Fitting a nanobody to an Xcc1710-like domain

A phenylalanine, carried on a helix and flanked by arginines, marked the site this nanobody was designed against. It belonged to our target, an Xcc1710-like domain-containing protein from Woeseia. Every structure and binding outcome here came from predictions of the interface, with no experiment behind them.

The target sequence was: MKFTRDNHTHLSIRRIERGALTIGEETFTESIALTSDTLLRDWPELAVDQLDLNALQRLLDEKPEVIVLGTGWQHQFAPRELMFDLARRGIGLETMDTPAACRTFNILVGEGRRPAALLLID

The starting nanobody was: EVQLLESGGGLVQPGGSLRLSCAASGRTSGIIYMAWFRQAPGKERELVSEIDDGDKPNYADSVKGRFTISRDNSKNTLYLQMNSLKPEDTAVYYCNALQESPGSYSLYWGQGTLVTVSS

Predicted complex (target, then binder):
């Protein structure tokens, strides 16, 4: 049995479990980033307090309107300097624990927005 | 939530002046950064001027010496005094604000005000 997927179907996070996320048909146990139509794999281990523009460059290259940062299963603060750097580029950063970030990403995509998410799995 | 409302745009001749205002309302505590951006037809939105919670202004090179950003904290209002206006200053001008909350940051945008500089 073959299914023809609509090319307008966007990516969404379908399952959220402690230590694992399912996006489409694939399950991830290491940190992952995505936009509505692009899955960005192979992220190095990232400490939230060490994030900077260089760490986010692959996301910035997608030209998102807003970045949703999932900081793991416990909420962590993003560096203040990163927040100013993104604001100077006119890009919003919404920080929250990873389960909340997944739900927020799905909502924004469903609203026709152009978010990018970086979802840390710790 | 924070809501931002720009005003003061309009049609002005080259060499003229305008003063833009951006009134912030709602839960405005924790705003640590405000800025003016602009977007001309066919161009990307660009930073024009910014001011942080230390009240240190900064300007794009294209507007230095002509534009002055200021803030009245008692009215939660950001201003942009624009002097010596040129046709290339024609754009929709947007206010934004960065708000810090416990464990979170939010960036808010106004709807914009049109500035047209032409003869």

Residues were numbered sequentially along each chain, without an antibody scheme. At the start, the binder's Ile32 and Tyr33, in CDR1, lay against that phenylalanine, target Phe84. From CDR2, Glu50 and Asp53 formed salt bridges to target Arg88 and Arg80, respectively. In CDR3, Leu98 and Tyr105 met target Met83, while Leu107 covered the target's Gly90 to Gly92. The framework joined in too, with Phe37 and Trp109 against target Gly90 and Glu44 paired with target Lys63. Each variant was built on, and compared with, the best design so far, which we called the baseline.

1. In the predictions, L98Y/Y105F appeared to compromise binding. Both original side chains had rested on target Met83. One mutation replaced a leucine with a larger aromatic ring, and the other removed a tyrosine's hydroxyl. The variant could not be placed reliably on the target, so we could blame neither change individually, and the starting design remained the baseline.

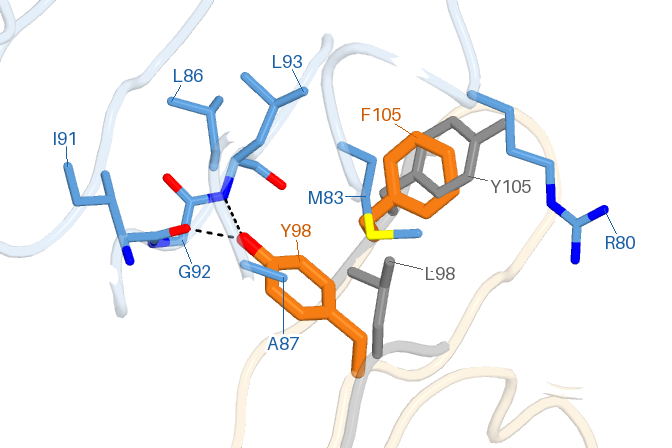
L98Y/Y105F near target Arg80, Met83 and Ala87, with old side chains in gray, new ones in orange and target residues in blue. In every panel, a dashed line is a polar contact in that particular model; the description keeps to bonds found in a majority of the models.

2. When P102R was made, binding was predicted to be far better. Proline and arginine alike only grazed target Phe77. Elsewhere, binder Tyr105 gained packing against target Arg80, and binder Gly103 lost its backbone hydrogen bond to target His75. Removing proline's rigid ring may have let CDR3 settle differently, since the arginine showed no new contact of its own. P102R was carried forward.

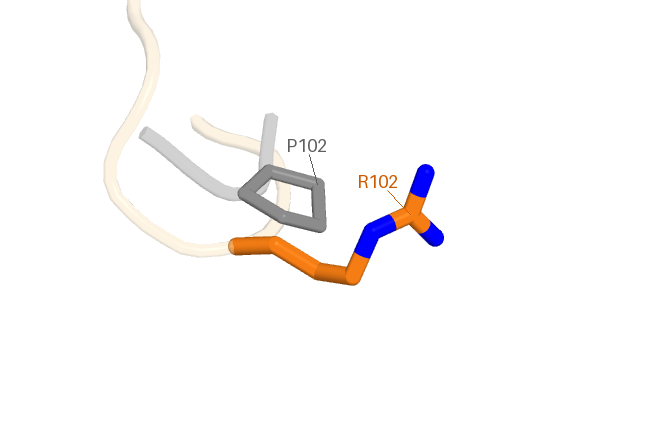
P102R, with no target residue near enough to be drawn.

3. The Y33L variant was set against the baseline, and its computed binding was inferior. Binder Tyr33 had spanned target Phe84, Ala87 and Arg88, whereas leucine reached only Phe84. Binder Tyr105 also lost its contact with target Arg80. Being hydrophobic was apparently insufficient here, where a broad ring could cover more of the helix. Tyrosine stayed.

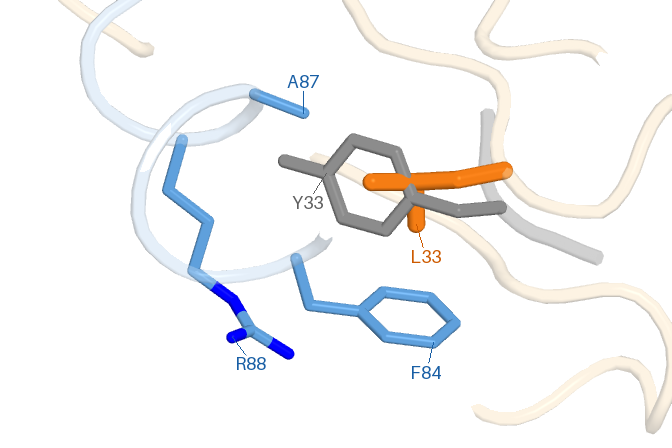
Y33L beside target Phe84, Ala87 and Arg88.

4. In the Y33R/G103L variant, the binder's modelled hold was weaker. Its Arg33 packed against target Phe84 and Ala87 and hydrogen-bonded to the latter's backbone, but missed Arg88. Its Leu103 made a backbone hydrogen bond to target His75. The binder also gained Leu47 packing on target Arg88, a Glu100 salt bridge to target Arg80 and a Ser104 hydrogen bond to the backbone of target Thr95, while its Tyr105 left Arg80. Perhaps the lost tyrosine packing outweighed these gains, though the contacts did not settle it. Neither mutation was kept.

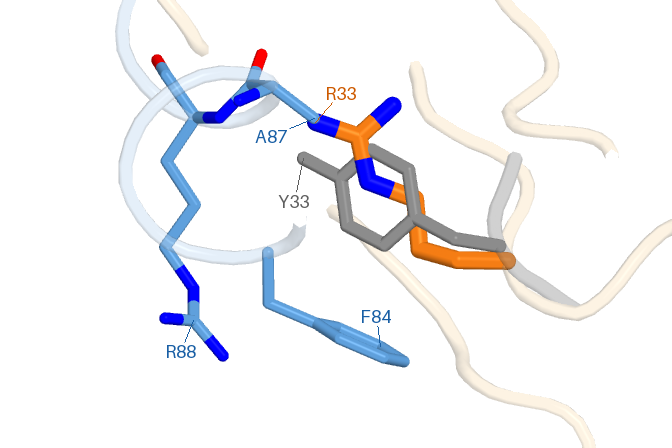
Y33R beside target Phe84, Ala87 and Arg88.

5. Incorporating Y105F was predicted to reduce affinity sharply. Phenylalanine lay against target Arg80 and Met83 just as tyrosine had, and the loss we could see was elsewhere, between binder Tyr33 and target Arg88. A hydroxyl might suit the polar surroundings of an arginine, but the contacts did not explain so large a drop. The baseline kept Tyr105.

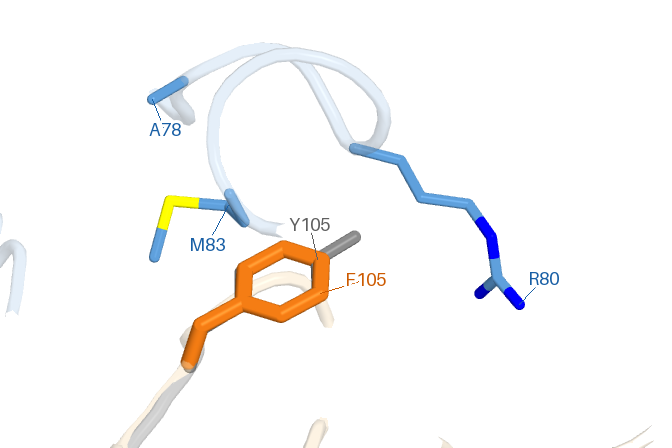
Y105F with target Ala78, Arg80 and Met83.

6. By the calculations, D52A/Y105R appeared to compromise binding severely, and no dependable pose emerged. Binder Asp52 had only brushed target Phe84, while binder Tyr105 had leaned on target Arg80 and Met83. Together the mutations removed a negative charge and added a positive one near an arginine-rich helix. Repulsion was therefore plausible, although their effects could not be separated. Both were dropped.

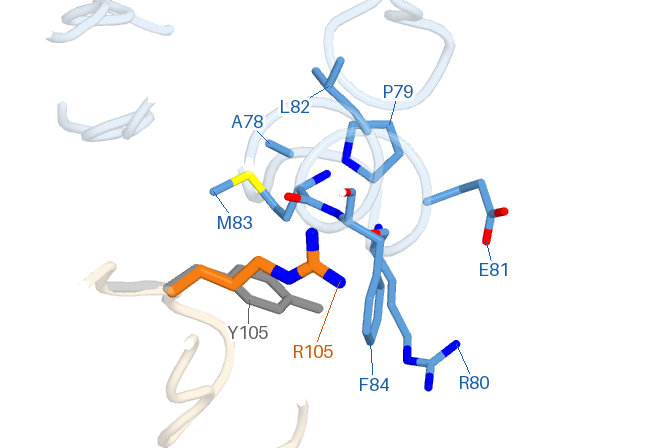
Y105R, overlaid on the earlier design's pose, near target Arg80, Met83 and Phe84.

7. With I32V made, binding was expected to be better. Valine kept isoleucine's branched, hydrophobic character with one carbon fewer, and both sat against target Phe84. The smaller side chain may have fitted more comfortably beside that ring, but the unchanged contact offered no clear explanation. I32V joined P102R in the baseline.

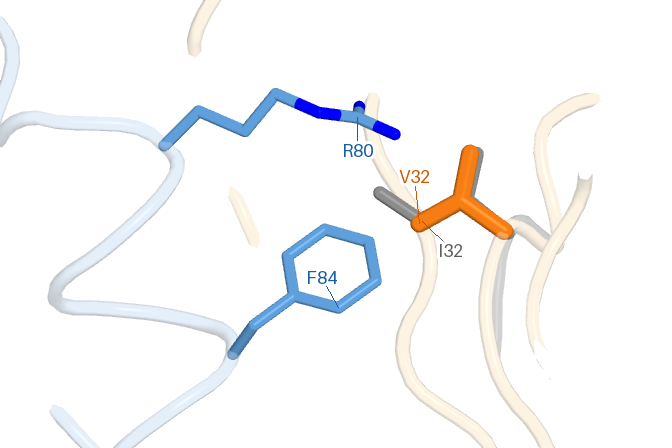
I32V with target Arg80 and Phe84.

8. Compared with that baseline, the Y33D/L107F variant had far inferior predicted binding and no trustworthy pose. Binder Tyr33 had covered target Phe84, Ala87 and Arg88, and binder Leu107 had fitted against target Ala87, Ile91 and Gly92. Aspartate would put a short, charged group where a ring had packed, and phenylalanine might crowd the target's backbone. Either could have hurt, and neither was retained.

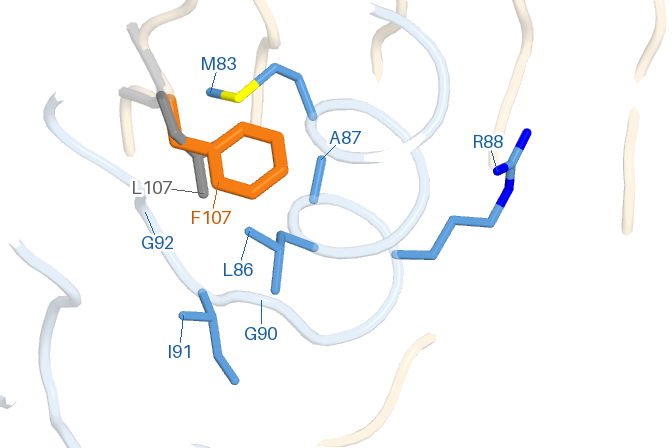
L107F, overlaid on the earlier design's pose, near target Ala87, Gly90, Ile91 and Gly92.

9. In the S101Y variant, the binder's predicted hold was essentially unchanged. Neither serine nor tyrosine at this CDR3 position made a lasting contact with the target. The extra aromatic surface presumably had nothing to bury itself against, and the baseline kept its serine.

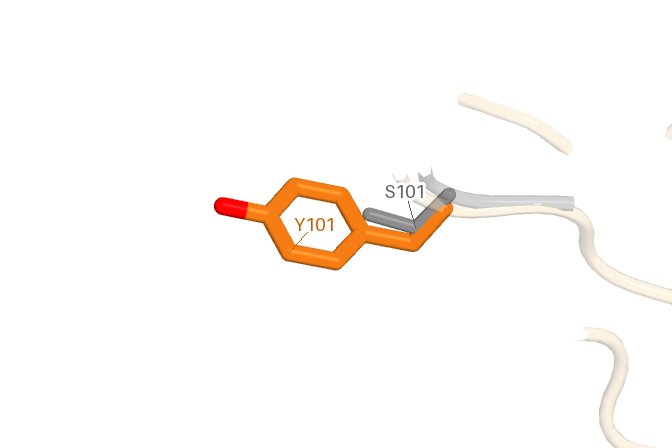
S101Y, with no target residue within drawing range.

10. Incorporating V32W was computed to cut affinity steeply. Valine had nestled against target Phe84, whereas with tryptophan the binder found no convincing placement. Its double ring probably needed more room than this spot offered. That reading fitted all the side chains seen here, with valine favored over isoleucine and tryptophan faring badly. Valine stayed.

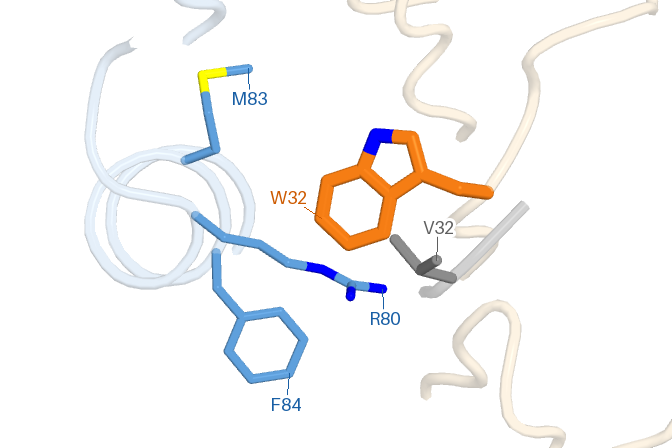
V32W near target Arg80, Met83 and Phe84.

11. According to the modelling, D52F/S104G appeared to damage binding badly. The original contacts were light: binder Asp52 skimmed target Phe84, and binder Ser104 skimmed target His75 and Phe77. Phenylalanine added bulk and removed a charge in CDR2, while glycine could have loosened CDR3. Without a reliable pose we could not tell these possibilities apart, and the baseline stood.

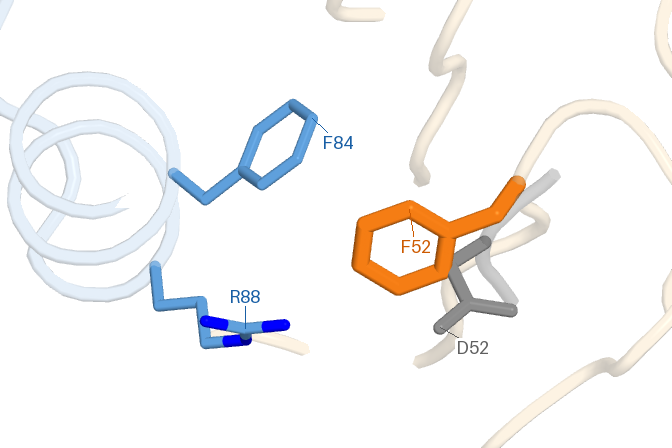
The D52F mutation of D52F/S104G, near target Phe84 and Arg88.

12. When D53Y/G103P was made, predicted binding was far poorer, with no secure pose. Tyrosine could not reproduce the salt bridge from binder Asp53 to target Arg80. Proline, meanwhile, would restrict the backbone where binder Gly103 had passed lightly by target Phe77. Lost charge pairing and a strained loop were both reasonable suspects, and the pair was discarded.

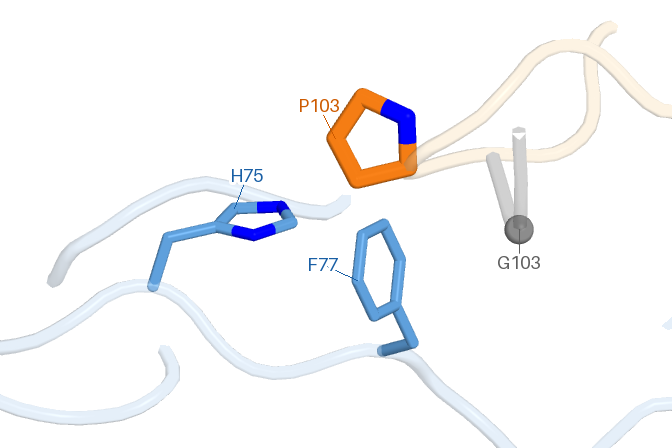
G103P, overlaid on the earlier design's pose, with target His75 and Phe77.

13. D52F alone was set against the baseline, and its computed binding was far inferior. Where aspartate had hardly met target Phe84, phenylalanine packed against both Phe84 and Arg88. However, binder Tyr33 lost target Arg88, binder Phe37 lost target Gly90, and the salt bridge from binder Glu44 to target Lys63 disappeared. The new ring seemed to gain its local contacts by unsettling the wider interface. Asp52 stayed in the binder.

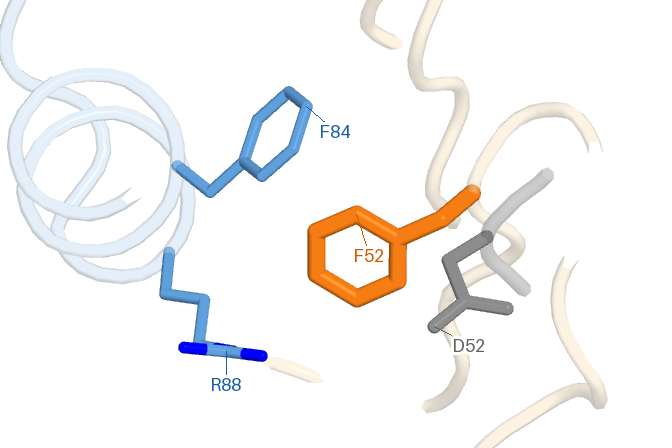
D52F as a single mutation, with target Phe84 and Arg88.

14. In the G54N/S104F variant, the binder's modelled hold was stronger. Its Ser104 had only grazed target His75 and Phe77, and phenylalanine now packed against both, giving those loop rings an aromatic partner. Binder position 54 made no steady contact as either glycine or asparagine. The new packing was the likelier explanation, but neither mutation was tested alone. Both entered the baseline.

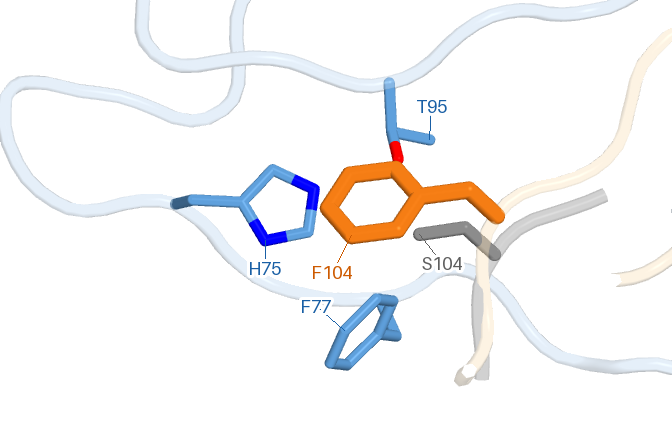
S104F with target His75, Phe77 and Thr95.

15. Incorporating L98M was predicted to reduce affinity greatly. Binder Leu98 had sat against target Met83, Phe84 and Ala87, the hydrophobic face of the helix. Methionine is also hydrophobic, but longer, unbranched and more flexible, and the variant yielded no credible pose. This suggested that leucine's particular shape mattered, and leucine was retained.

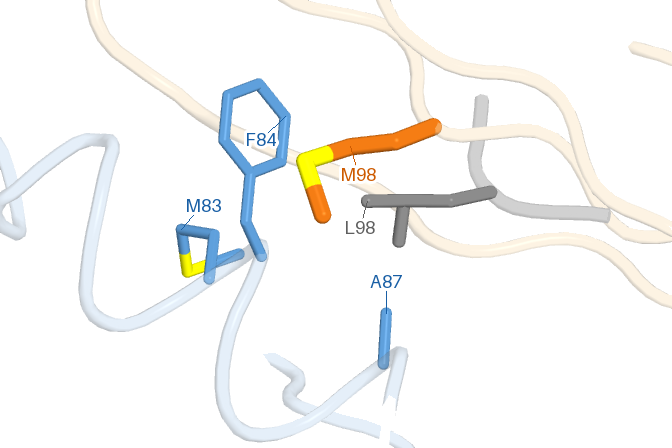
L98M with target Met83, Phe84 and Ala87.

16. In the predictions, S29F/D52F appeared to compromise binding heavily. Binder position 29, in CDR1, had no stable contact before or after. Binder Phe52 again packed on target Phe84 and Arg88, replacing aspartate's glancing touch. Because D52F had already fared badly alone, it was the probable cause, though the contacts here did not reveal why. Neither mutation went forward.

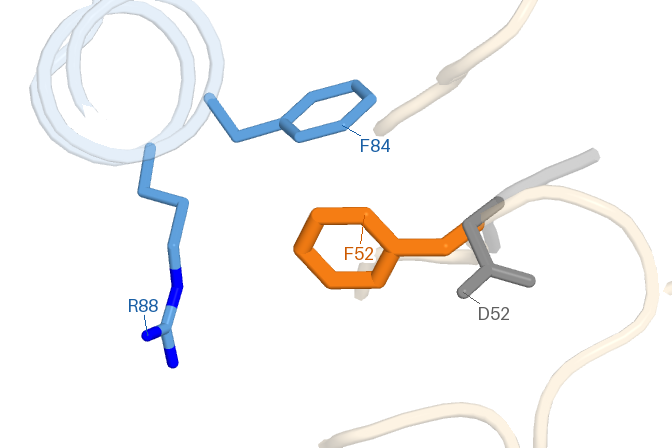
The D52F mutation of S29F/D52F, near target Phe84 and Arg88.

17. With D52Q/L98F made, binding was expected to be far poorer, and the binder could not be positioned with confidence. Glutamine removed the charge of binder Asp52, at the edge of target Phe84. Phenylalanine put a wider, rigid ring where binder Leu98 had fitted target Met83, Phe84 and Ala87. Both positions had been sensitive to single mutations, so either could have contributed. The baseline stood.

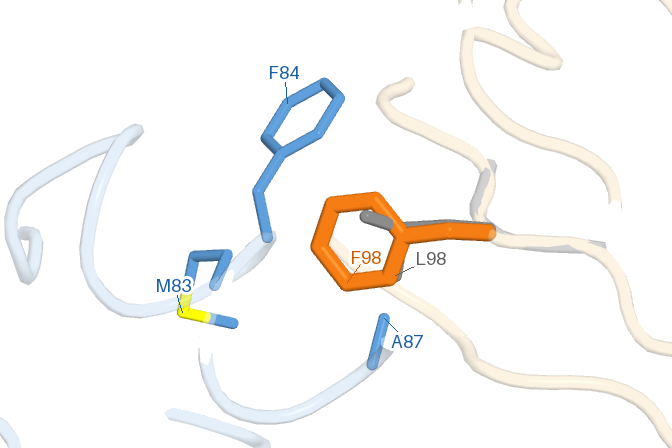
L98F, overlaid on the earlier design's pose, with target Met83, Phe84 and Ala87.

18. The Q99T variant was compared with the baseline, and its predicted binding was about the same. Neither glutamine nor the shorter threonine engaged the target steadily. Although next to binder Leu98 in sequence, this side chain apparently had little role at the interface, and glutamine was kept.

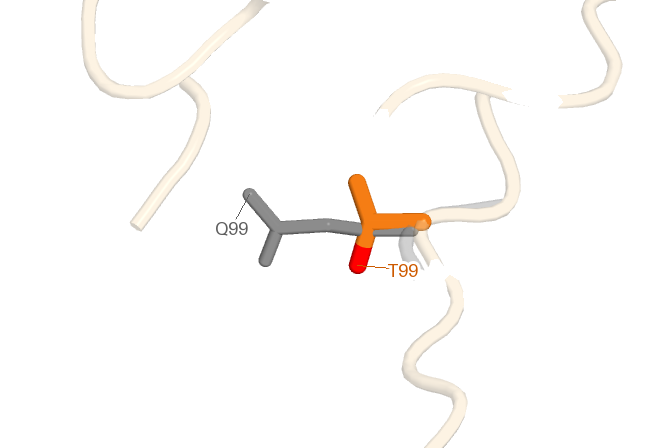
Q99T, with no target residue close enough to show.

The best design overall was therefore variant 14, carrying I32V/G54N/P102R/S104F. Its interface was modelled with confidence, and its predicted binding was far better than that of the start.

Its sequence was: EVQLLESGGGLVQPGGSLRLSCAASGRTSGIVYMAWFRQAPGKERELVSEIDDNDKPNYADSVKGRFTISRDNSKNTLYLQMNSLKPEDTAVYYCNALQESRGFYSLYWGQGTLVTVSS

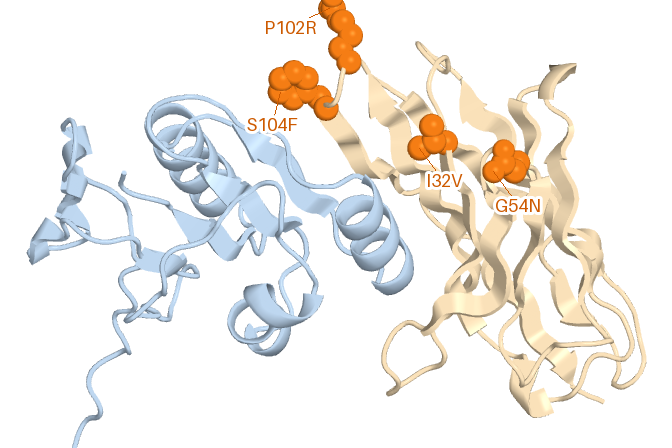
The whole final complex, with the target in pale blue, the binder in pale orange and the side chains changed by I32V/G54N/P102R/S104F as orange spheres.

So what did this target want from a binder? The predictions favored a close fit over the target's Met83, Phe84 and Ala87, supplied by a compact Val32, a branched Leu98 and the rings of Tyr33 and Tyr105. Around that patch, the favored design kept its Glu44, Glu50 and Asp53 paired with target Lys63, Arg88 and Arg80, and its Phe37, Leu107 and Trp109 against the loop around target Gly90, although none of these was tested alone. In CDR3, the predictions preferred arginine to proline at 102 and, in company with Asn54 in CDR2, an aromatic Phe104 facing target His75 and Phe77.

They argued against tryptophan at binder position 32, against replacing either tyrosine, and against even a conservative change to Leu98. Every variant that gave up binder Asp52 also fared much worse, despite its faint contact, while changes at the noncontacting positions 99 and 101 made little difference. Above all, the predictions favored adding contacts at the edge of the site while leaving the fit on the helix intact.